Mutational Analysis of a Nanobody Against a Halomonas DUF3037 Protein

The target is a DUF3037 domain-containing protein from Halomonas: MTNHYYNYAIIRFLPYRDRGEFINIGIVIHGNDGSFSTRVVDAGYSRVDDVFPALPESLFAQHLKPLKRELSRIEALASNCNIDAQQQLFKNLAEPSEGVFTYSQSGTLAAKDSKAALNELFCRYVQHA

The starting nanobody, numbered sequentially along its chain, is: QVQLVESGGGLVQAEGSLRLSCLVSGDISVVVRQGWYRQAPGKQREFVARISFVGSKDYADSVRGRFTISKDNSKKTLYLQMGSLQPEDTAVYYCRLASTGEYWGQGTQVTVSS

All structures and outcomes described here are predicted by computation, and none has been measured.

The first variant combines S29->K in CDR1 with T100->W in CDR3. Binder S29 grazes target L77, while T100 rests against the target's helical L77, A85 and L89. The variant ranks lower than the starting design, which remains the reference, the best design so far. No reliable pose emerges. Tryptophan may be too bulky for this patch, but its effect cannot be separated from the lysine's.

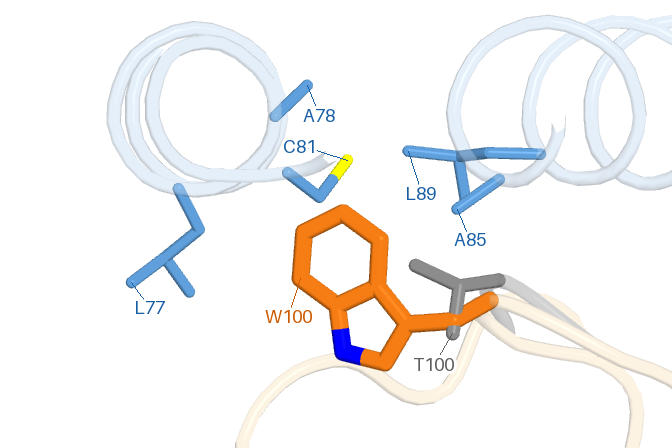
T100->W near target L77, A85 and L89, with the old side chain gray, the new one orange and target residues blue. In every panel, a dashed line is a polar contact in that particular model; the text follows the consensus of the predictions, so the two can differ.

Next come V54->L in CDR2, where valine contacts target P66, and G101->S in CDR3, where glycine brushes target Q88 and N92. This pair ranks higher and becomes the reference. L54 reaches target L67 as well as P66, whereas S101 stays peripheral, so the longer hydrophobic side chain is the likelier contributor.

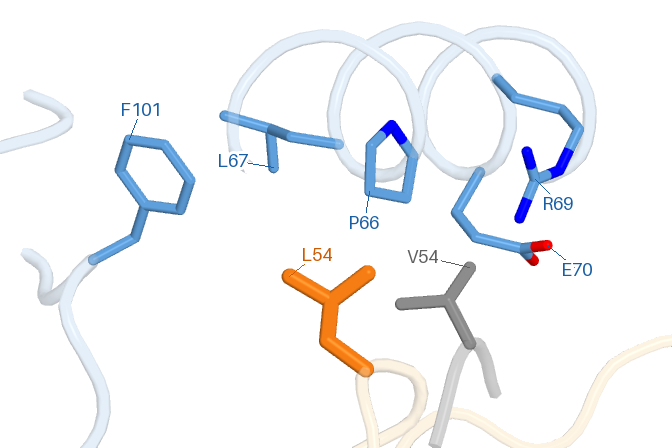
V54->L beside target P66, L67 and E70.

V32->I alters a CDR1 residue lying against target I74, N92 and L93, and R50->W replaces a CDR2 arginine that forms a salt bridge with target E95. Together they rank lower and are dropped. The complex cannot be modelled with confidence, leaving crowding at position 32 and loss of the charge pair as possible causes.

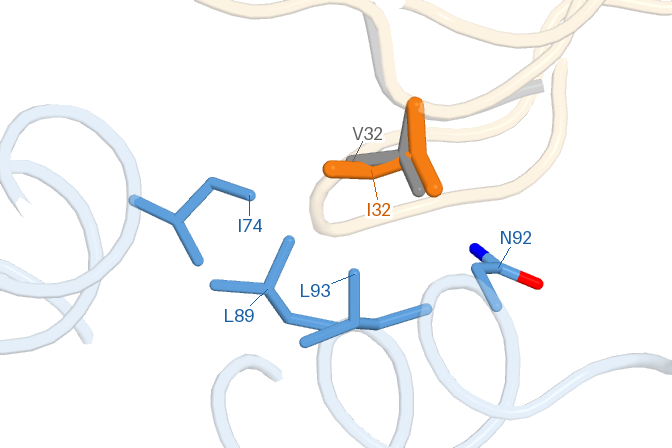
V32->I among target I74, L89, N92 and L93.

The next variant carries R33->L and S56->D. In CDR1, R33 leans on target E95 and hydrogen-bonds to the backbone of N92, L93 and E95; in CDR2, S56 skims target S97 and G99. The variant ranks far lower, and its placement is uncertain. A leucine side chain cannot donate those hydrogen bonds, and aspartate may be repelled by the target loop carrying E95 and E98.

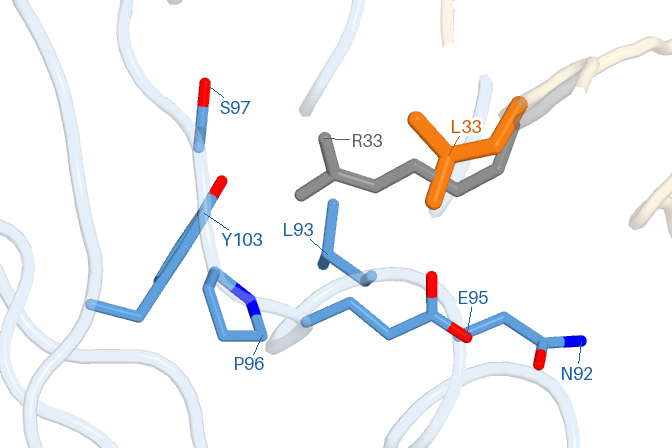
R33->L laid onto the reference pose, near target N92, L93 and E95.

F53->M alone changes a CDR2 residue that sits against target E70, I74 and L93. It ranks higher and is carried forward. Methionine keeps the contacts with E70 and I74, and binder K57 gains a main-chain hydrogen bond with the backbone of target E98. A flexible side chain may fit the helix better than a rigid ring, letting CDR2 settle against the target loop.

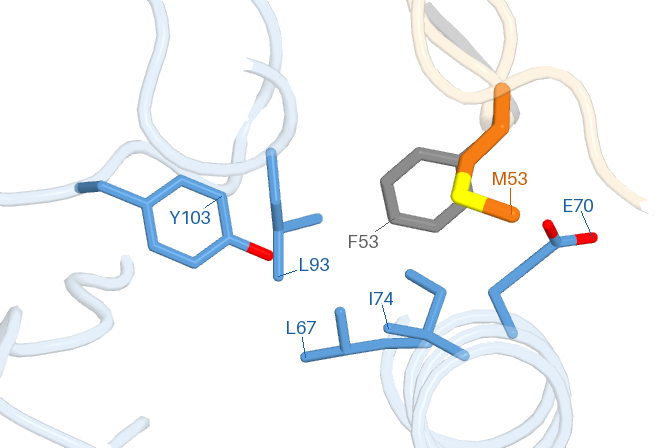
F53->M beside target E70, I74 and L93.

R33->Y with R50->S replaces both the arginine bonded to the target backbone at N92, L93 and E95 and the one paired with E95's charge. The result ranks far lower and yields no dependable structure. Removing two positive charges beside an acidic loop is a plausible cause, as is the shape of the tyrosine ring.

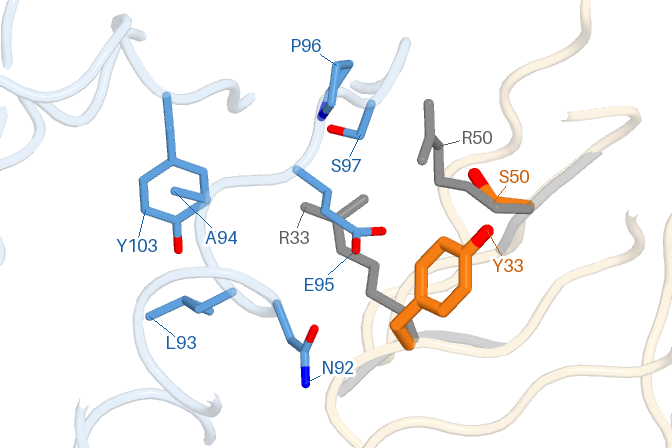
R33->Y and R50->S laid onto the reference pose, near target N92 to S97.

Another variant pairs R33->S, at the same backbone-bonding arginine, with D58->T in CDR2, where aspartate lies against the like-charged target E98. It ranks higher, and both mutations enter the reference. S33 hydrogen-bonds to target E95, and T58 to the backbone of E98. Binder R50 gains a hydrogen bond to the target's P96 backbone and S56 gains one to target S97, although the K57 bond disappears. Relief of charge repulsion and a closer fit around a small residue 33 could both contribute.

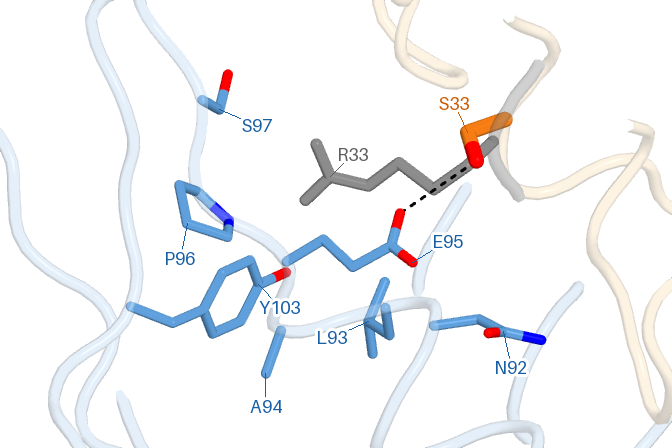
R33->S near target N92, E95, P96 and S97.

S56->H is then combined with R96->D. S56 holds the bond to target S97, while R96 in CDR3 hydrogen-bonds to target N92 and forms a salt bridge with E95. This combination ranks far lower. The nanobody adopts a different pose in which neither new residue keeps a stable contact, plausibly because reversing the charge beside E95 turns attraction into repulsion.

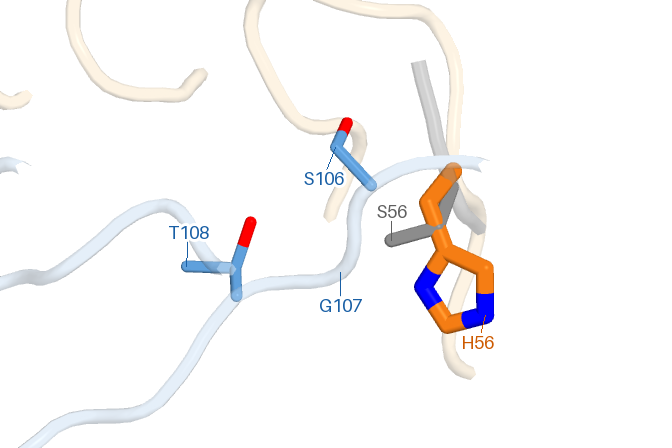
S56->H near target S106, G107 and T108, with the reference binder laid onto the variant's pose.

L54->V and T58->S shorten two CDR2 side chains, the first touching target P66, L67 and E70 and the second target E98. The variant ranks far lower. S58 preserves the threonine's contacts and binder M53 picks up target L93, but V54 retains only L67. This again suggests that leucine's reach matters, although position 54 never changes alone.

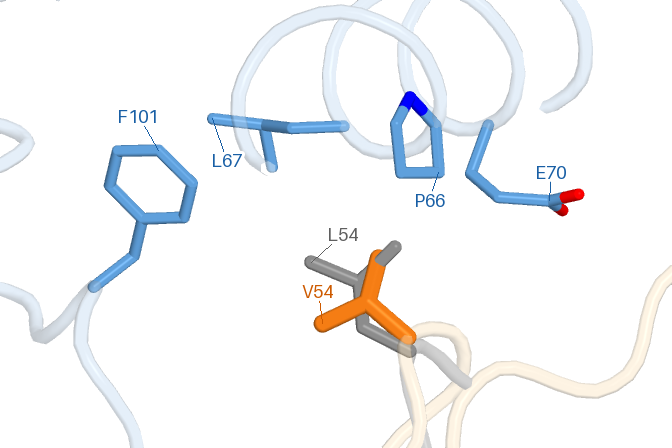
L54->V beside target P66, L67 and E70.

K57->H changes a CDR2 residue in marginal contact with target E98, and S99->V a CDR3 residue whose backbone bonds to target N92. These mutations rank far lower than the reference, though both contacts survive. Binder M53 gains target L93, but V30 loses target R73, and the binder's R64 approaches the like-charged target R17. The cost may lie in these indirect shifts, since the local contacts do not explain it.

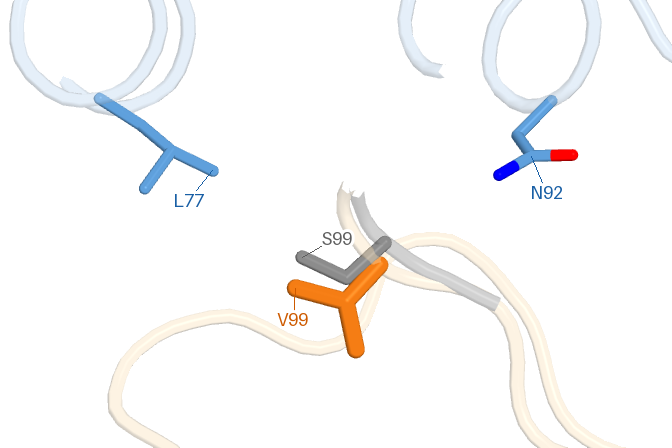
S99->V near target L77 and N92.

S56->T and R96->D revisit the serine bonded to target S97 and the arginine engaging target N92 and E95. The pair ranks far lower, with no trustworthy pose. Aspartate at binder position 96 has now fared poorly with two different partners, which points to the charge reversal, though both variants also give up S56.

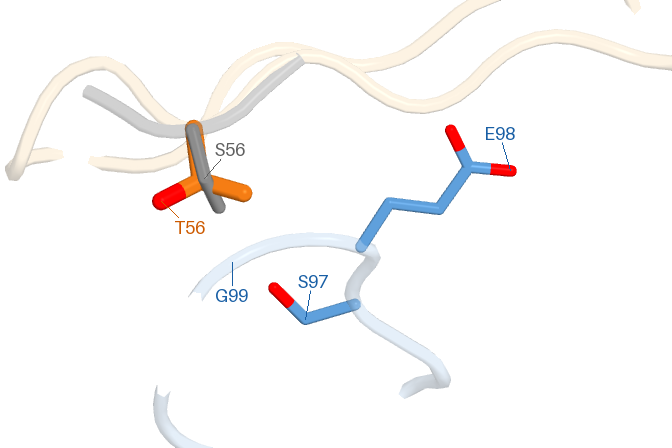
S56->T laid onto the reference pose, near target S97, E98 and G99.

Y59->R, at a CDR2 tyrosine that only brushes target E98, accompanies S99->T, at the serine whose backbone bonds to target N92. The variant ranks lower. Both contacts persist, and binder S101 adds a backbone bond to N92, but V30 again loses target R73. Threonine and valine both branch close to the backbone, which might nudge the neighbouring loops, although neither is tested alone at position 99.

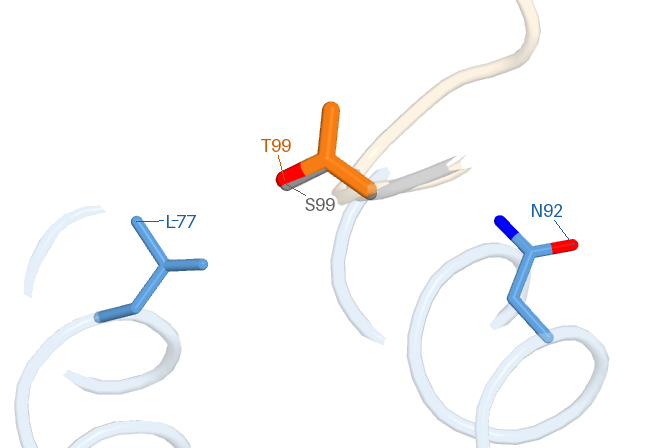
S99->T near target L77 and N92.

S33->Y by itself replaces the serine that hydrogen-bonds to target E95. It ranks far lower. The tyrosine rests against E95 without that bond, and binder S56 loses its bond to target S97. Here the mutation is isolated, and the rigid ring probably disturbs the polar fit along the target loop.

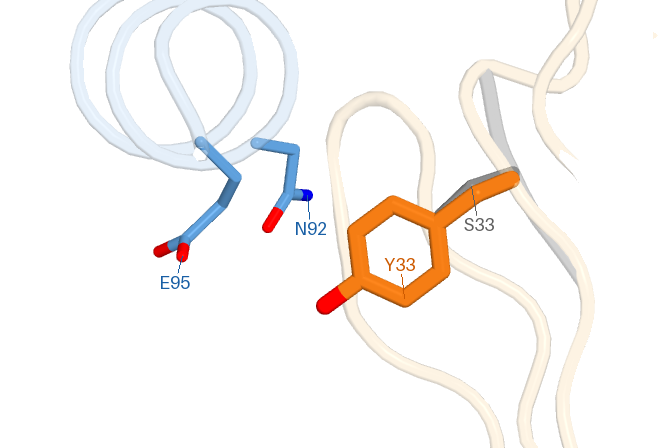
S33->Y beside target N92 and E95.

S33->Y is also tried with S56->N, changing the serines bonded to target E95 and S97 respectively. This too ranks far lower. Y33 now contacts target N92 and E95 and bonds to the backbone of E95 and P96, N56 meets target G99, and binder E102 bonds to target Q88. However, binder R50 no longer lies snugly against E95. The added contacts apparently cannot replace the arrangement that the serines allow.

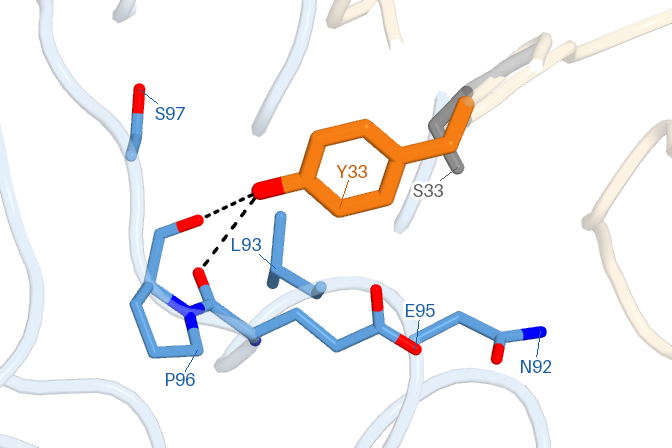
S33->Y among target N92, E95, P96 and S97.

R50->M and S99->D alter the arginine engaging target E95 and P96 and the serine bonded through its backbone to target N92. The variant ranks far lower. Neither new residue holds a consistent contact, binder S29 and V30 lose target R73, and S33 loses its bond to E95. Removing a positive charge while adding a negative one probably suits this acidic site poorly.

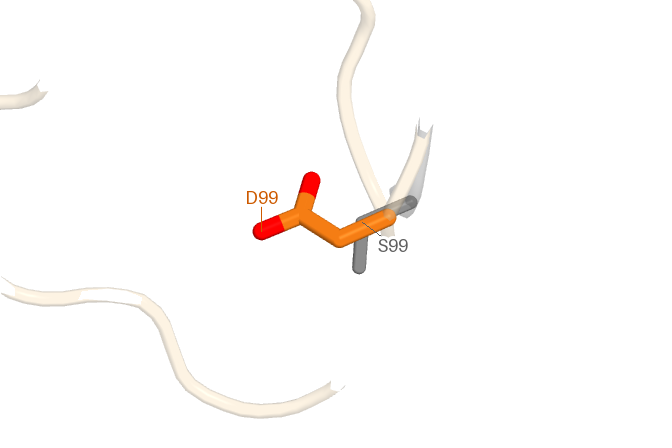
S99->D with the reference binder laid onto the variant's pose and no target residue near enough to draw.

The best design overall carries V54->L, G101->S, F53->M, R33->S and D58->T. It ranks far higher than the start, and its interface is predicted with confidence. Its sequence is: QVQLVESGGGLVQAEGSLRLSCLVSGDISVVVSQGWYRQAPGKQREFVARISMLGSKTYADSVRGRFTISKDNSKKTLYLQMGSLQPEDTAVYYCRLASTSEYWGQGTQVTVSS

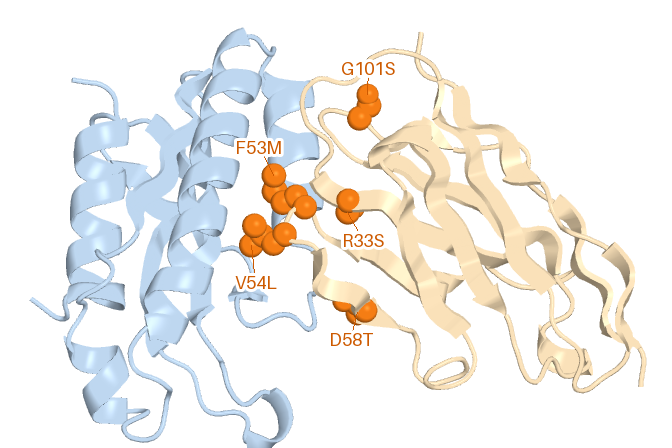
The final complex, with the target pale blue, the binder pale orange and side chains that differ from the start as orange spheres.

The predictions favor a binder that meets the target's helices with moderately sized, mostly nonpolar side chains. A flexible methionine at binder position 53 covers target E70 and I74, and leucine at 54 spans P66, L67 and E70. Binder V30, V32 and T100 extend this surface over target R73, L77, A85, N92 and L93, while the backbone of S99 bonds to N92.

Along the target's acidic loop from E95 to E98, the predictions favor positive charges alongside small, neutral hydrogen-bonding residues. Binder R50 and R96 pair with E95, framework R64 pairs with E98, and S33, S56 and T58 bond to E95, S97 and E98 respectively. Tyrosine at binder position 33 is the clearest thing to avoid. Paired mutations also argue against losing R50 or R96, placing aspartate at 56, 58, 96 or 99, shortening L54, branching at 99, and adding bulk at 32 or 100.